The target is a TGS domain-containing protein from Desulfuromonadia: MQVRVKLVGVFKIDRFRQEMCDYPEGITVMEVARQLGLSEKILGIALINGVHSGFDSILQDGDDLTLMPILEGG

The starting antibody Fv has a heavy chain (HC) and a light chain (LC), each numbered sequentially: VH: EVQLVESGGGLVQPGGSLRLSCSASGFTFKYQYMHWVRQVPGKGLVWISFTSGSGDKIAYADSVRGRFIISRDNAKNTLYLEMNNLRGEDTAVYYCARWDEIEHDWGQGTLVTVSS VL: DIQLTQSPDSLAVSLGERATINCKSSQSLYNEDVKLNLLNWYQQRPGQPPRLLIHWGSTRASGVPDRFSGSGFGTDFTLTITSLQAEDVAIYYCQQRVSYPRTFGQGTKLEIK

All structures and binding effects here come from computation, not experiment.

## A longer acid

What does LC D33E do in CDR-L1? Predicted binding is about unchanged. Glutamate keeps the salt bridge to target K12, packs against it and reaches target R17, yet the extra contacts bring no clear benefit. Aspartate stays.

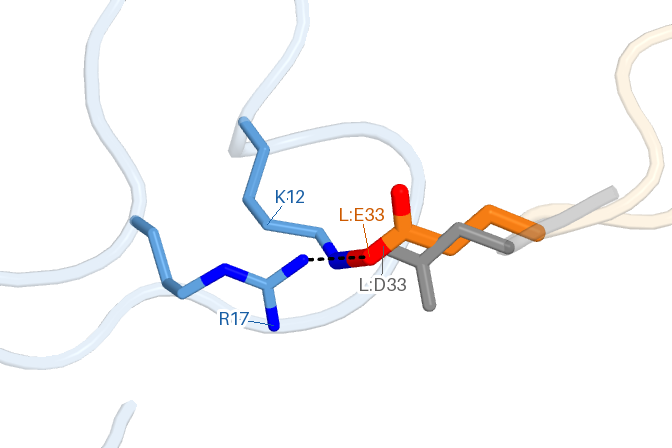
LC D33E is shown with target K12 and R17, the old side chain gray, the new orange and the target blue. In every panel, a dashed line is a polar contact in that particular model; a bond that most other predictions lack is treated as absent in the text.

## A larger ring

How does HC Y31W fare in CDR-H1? It gives a predicted loss. Tyrosine rests against the target's helical R34 and Q35 and hydrogen-bonds to Q35. Tryptophan may be too bulky, but this candidate cannot be placed reliably enough to tell.

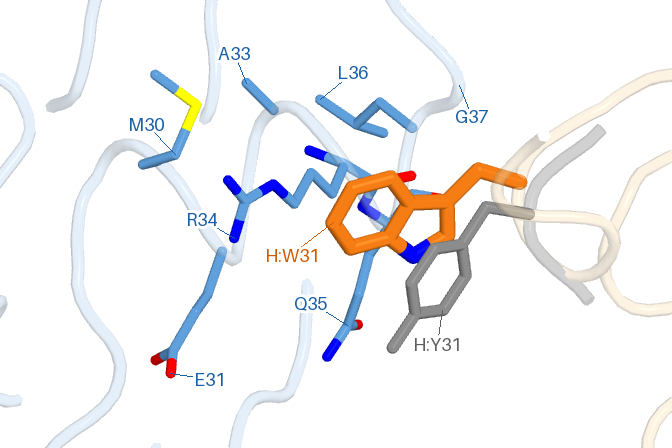
HC Y31W is laid onto the parent's pose near target R34 and Q35.

## Two heavy-chain loops

What if HC Y33W in CDR-H1 joins HC E101D in CDR-H3? The pair brings a predicted gain and becomes the parent. Tryptophan still packs against target D14, without tyrosine's hydrogen bond to its backbone. The shorter acid gives up target V10 and I42 but retains F11, S39 and the R15 salt bridge. This comparison cannot divide the credit.

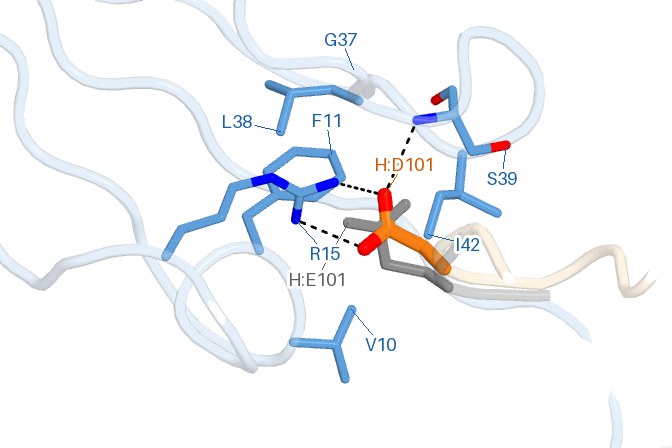
HC E101D appears with target F11, R15 and S39.

## Glycine in CDR-H3

What follows from HC D101G? A large predicted loss follows. Glycine lacks the side chain that pairs with target R15 and lies against F11 and S39. It may also loosen the loop, though the modelled pose is too uncertain to say.

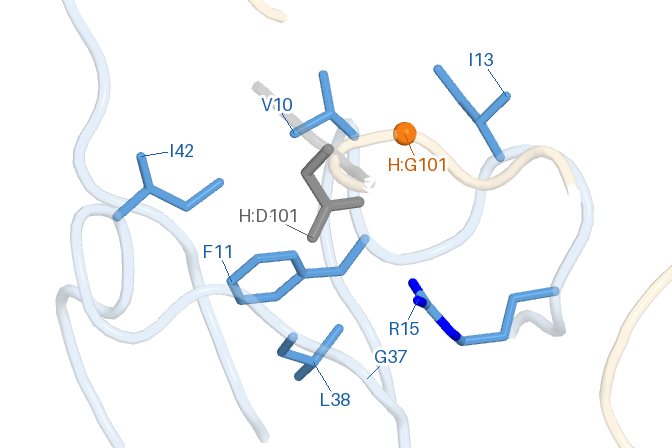
HC D101G is shown near target F11 and R15.

## An amide and a valine

How do HC D100N and LC L29V perform together? They produce a large predicted gain, and both carry forward. In CDR-H3, aspartate only grazes target S39, whereas asparagine hydrogen-bonds to target R15 and the G37 backbone. An amide can donate hydrogen bonds as well as accept them, which plausibly suits this loop. HC E103 also trades its salt bridge with target K41 for a hydrogen bond to S39. LC position 29 makes no lasting contact either way, but could contribute indirectly.

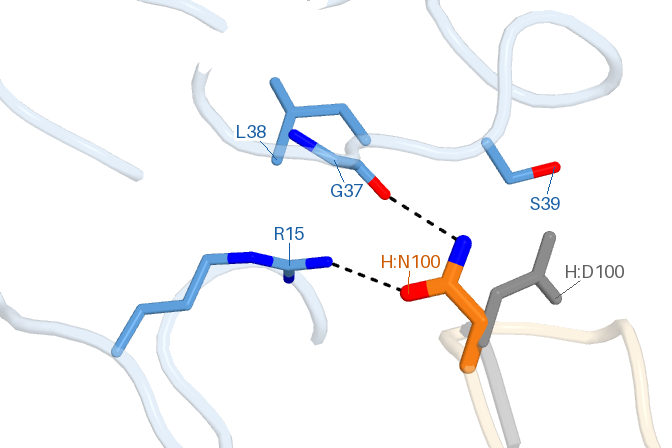
HC D100N appears with target R15, G37 and S39.

## Two light-chain hydroxyls

What about LC T59D with LC Y100F? The result is a large predicted loss. LC position 59, in CDR-L2, has no stable contact before or after. In CDR-L3, the parent's tyrosine packs and hydrogen-bonds with target D14, which phenylalanine hardly reaches. Heavy-chain contacts shift too, with HC N100 releasing target R15. The missing tyrosine hydroxyl is a likely cause, though not isolated.

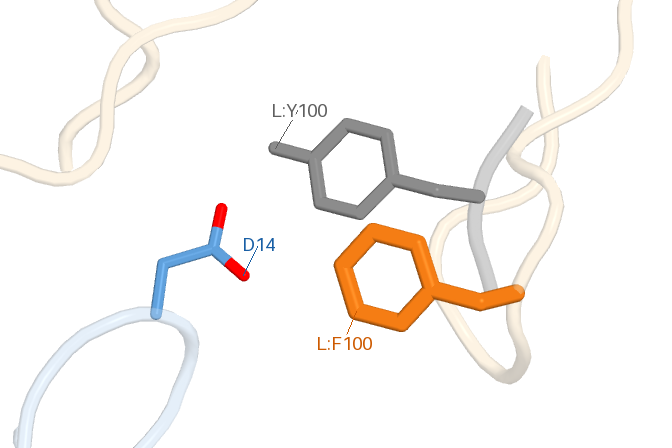
LC Y100F is shown beside target D14.

## An amide and a proline

Where do LC D33N and LC Y100P lead? They lead to a large predicted loss. Neutral asparagine forfeits the parent's salt bridges to target K12 and R17, while proline abandons target D14. HC N100 also loses its hydrogen bonds. Either mutation could be responsible.

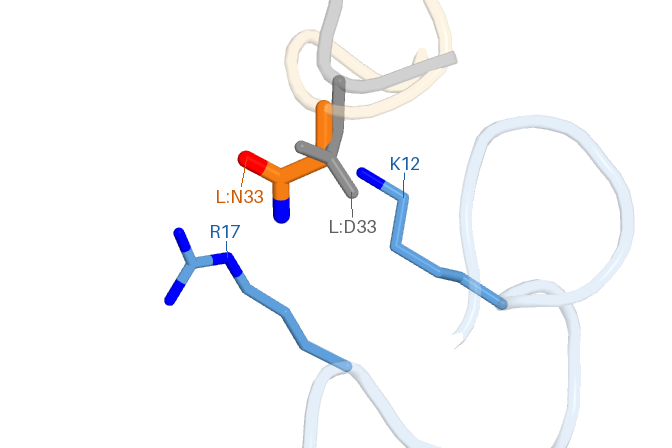
LC D33N appears with target K12 and R17.

## Asparagine at HC 101

What happens with HC D101N? This candidate shows a large predicted loss. Asparagine preserves the contacts with target F11 and S39 and adds I42, but cannot form the R15 salt bridge. Since the shape hardly changes, charge appears to be what matters.

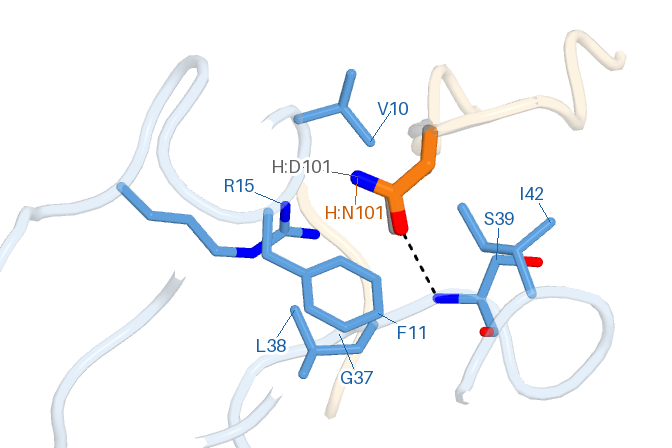
HC D101N is shown among target F11, R15, S39 and I42.

## A leucine and a charge reversal

How does LC T59L combine with LC R102E? A large loss is predicted. Leucine merely brushes target E72 and G73. In CDR-L3, glutamate removes arginine's salt bridge to target D14 and may repel that acid. Hydrogen bonds from LC Y100 and HC N100 vanish too. The reversal is the likelier cause, although the mutations come together.

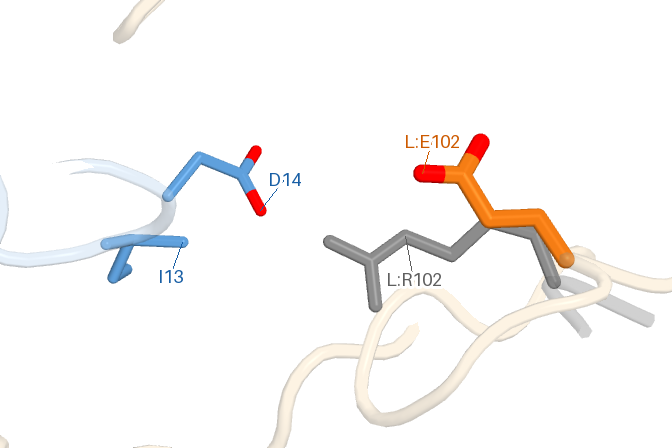
LC R102E appears near target I13 and D14.

## An aromatic at HC 32

What does HC Q32F bring to CDR-H1? It brings a predicted gain and joins the parent. Glutamine's hydrogen bond to the target G37 backbone gives way to ring packing, plausibly because glycine leaves its backbone accessible. HC N100, D101 and I102 all add contacts with target S39, suggesting that CDR-H3 settles more snugly.

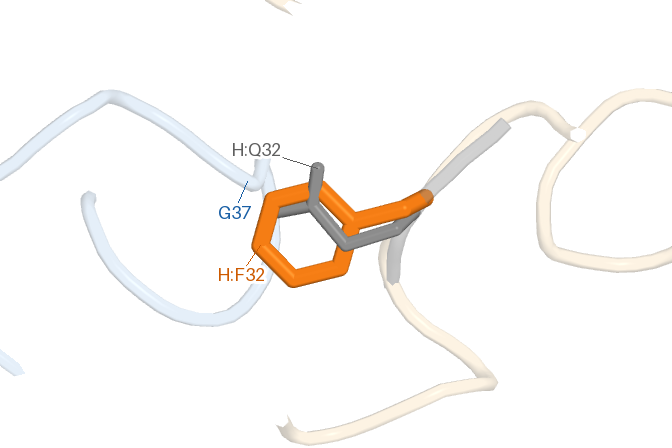
HC Q32F is shown beside target G37.

## Methionine at HC 31

How does HC Y31M compare? It incurs a large predicted loss. Methionine keeps target Q35 but lets go of R34, and new contacts elsewhere do not compensate. With tryptophan also disfavored, this helix seems to suit tyrosine's particular size and shape.

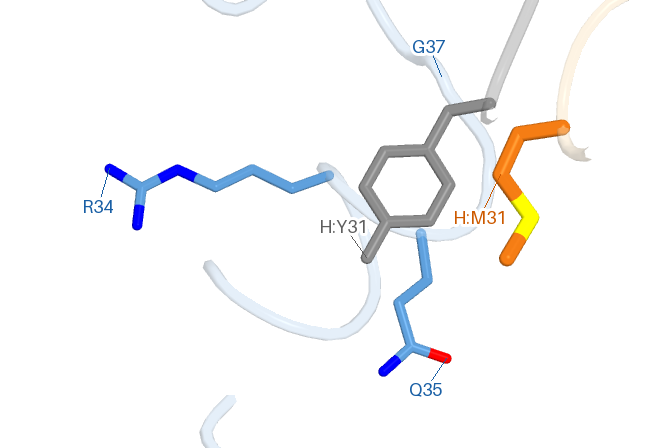
HC Y31M appears with target R34 and Q35.

## Position 33 on both chains

What comes of HC W33Y plus LC D33E? The predicted loss is large. Tyrosine still lies against target D14, while glutamate here bridges to target K12 but not R17. HC N100 and D101 each lose a hydrogen bond to target S39. This pair alone cannot show which mutation matters.

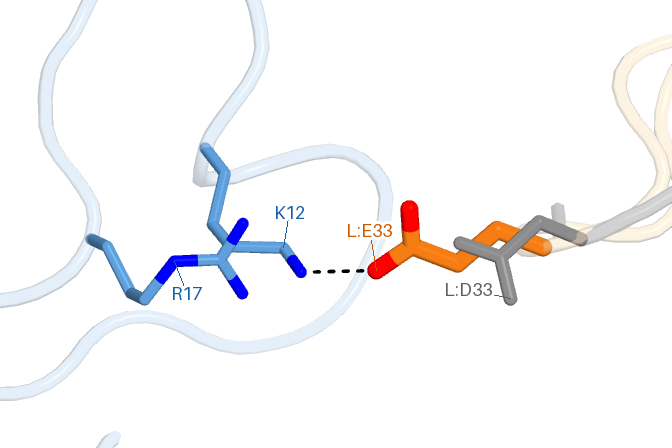
LC D33E is shown with target K12 and R17, the parent laid onto the new pose.

## Tyrosine at HC 33

And HC W33Y by itself? It too gives a large predicted loss, so it could account for the previous result. Tyrosine regains a hydrogen bond to the target D14 backbone, but HC N100, D101 and I102 shed contacts with target S39. Tryptophan's broader ring may help position CDR-H3.

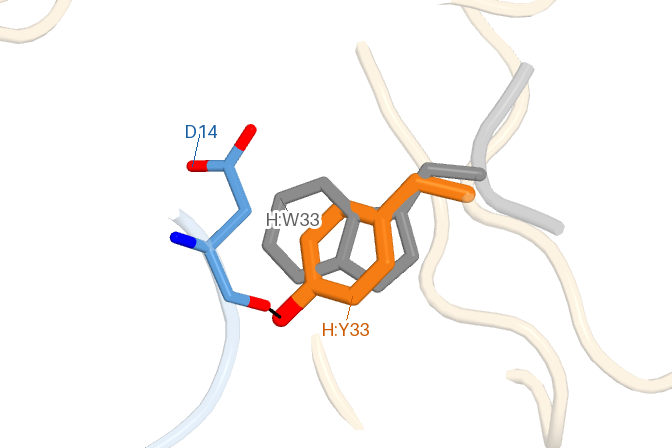
HC W33Y appears beside target D14.

## Two aliphatic swaps

What do HC I102L and LC L36V change? Predicted binding stays about level, so the parent remains. In CDR-H3, leucine covers target S39, K41 and I42 as isoleucine does, adding a backbone hydrogen bond to S39. In CDR-L1, valine packs against target V10, which the original leucine only skims. Both sites seem to tolerate modest hydrophobic reshaping.

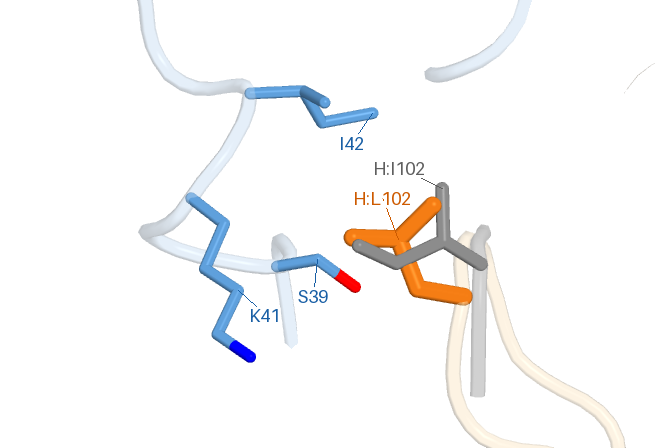
HC I102L is shown with target S39, K41 and I42.

## Two neutral replacements

What if HC E103Q accompanies LC R102M? Together they cause a large predicted loss. Glutamine drops glutamate's hydrogen bond to target S39, and methionine cannot form the salt bridge to target D14. HC F32 and N100 lose contacts as well. Both candidates replacing LC R102 fare badly, suggesting its charge matters, though neither isolates it.

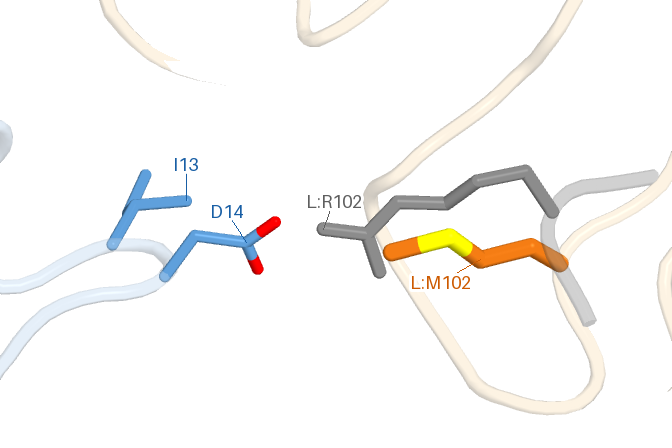
LC R102M appears near target I13 and D14.

## A smaller ring in CDR-L2

Does LC W56Y shift the balance? The prediction is essentially flat, and tryptophan stays. Tyrosine keeps the packing against target V10 and adds L71, so either ring seems adequate for this hydrophobic patch.

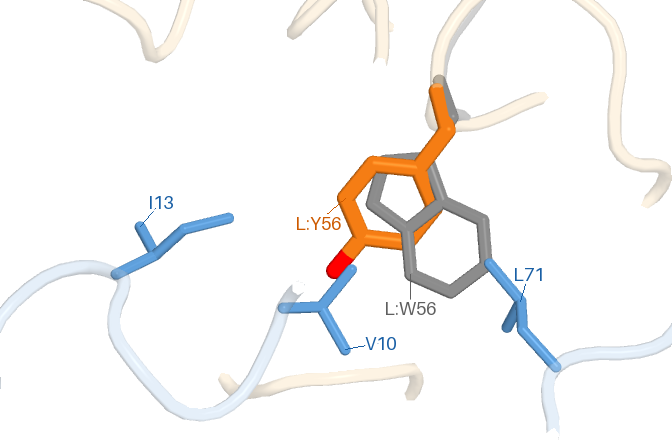
LC W56Y is shown with target V10, I13 and L71.

## An amide and a histidine

How do HC F32N and LC S58H turn out? They yield a predicted loss. Asparagine scarcely meets target G37, and the target S39 contacts that arrived with phenylalanine disappear. LC position 58, in CDR-L2, has no persistent contact in either form, so removing the ring is the more plausible explanation.

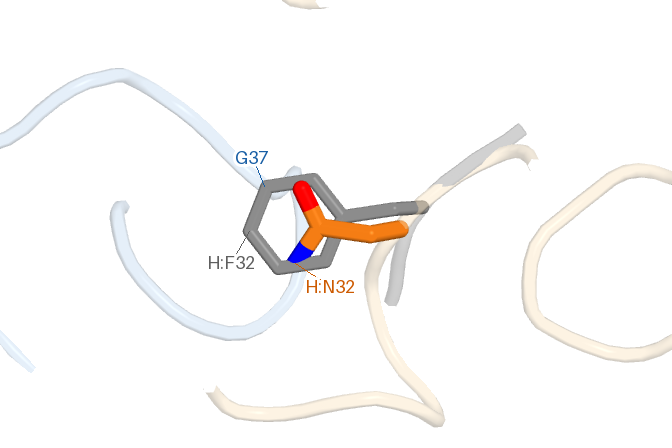
HC F32N appears beside target G37.

## What the target wants

The best design carries HC Q32F, Y33W, D100N and E101D with LC L29V, for a large predicted gain over the start: VH: EVQLVESGGGLVQPGGSLRLSCSASGFTFKYFWMHWVRQVPGKGLVWISFTSGSGDKIAYADSVRGRFIISRDNAKNTLYLEMNNLRGEDTAVYYCARWNDIEHDWGQGTLVTVSS VL: DIQLTQSPDSLAVSLGERATINCKSSQSVYNEDVKLNLLNWYQQRPGQPPRLLIHWGSTRASGVPDRFSGSGFGTDFTLTITSLQAEDVAIYYCQQRVSYPRTFGQGTKLEIK

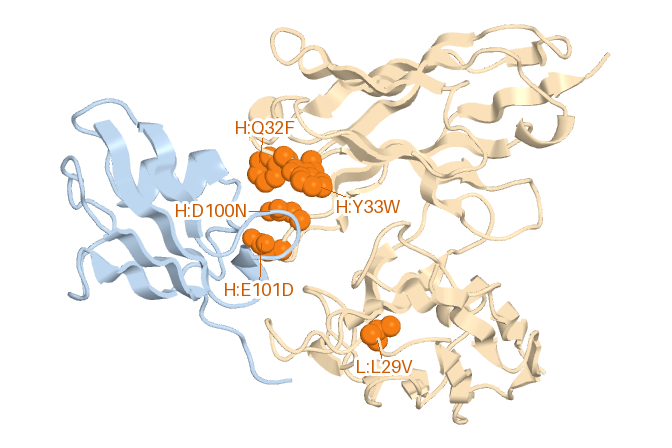
The final complex shows the target in pale blue and the binder in pale orange, with mutated side chains as orange spheres.

The predictions favor a CDR-H3 fitted to target R15 and the loop around S39: an amide at HC 100, an acid at HC 101, a branched hydrophobe at HC 102 and probably glutamate at HC 103. In CDR-H1 they favor specific rings: HC Y31 against target R34 and Q35, HC F32 over target G37, and HC W33 against target D14.

On the light chain, they favor complementary charges. LC R97 and R102, supported by the LC Y100 hydroxyl, engage target D14, while an acid at LC 33 meets target K12 and R17. LC V34, L38 and an aromatic at LC 56 cover target G9, V10 and I13.

The clearest changes to avoid, by these predictions, are neutralizing HC 101, replacing HC Y31 with tryptophan or methionine, and returning HC W33 to tyrosine. Paired mutations also argue against removing HC F32, LC Y100, LC R102 or the charge at LC 33.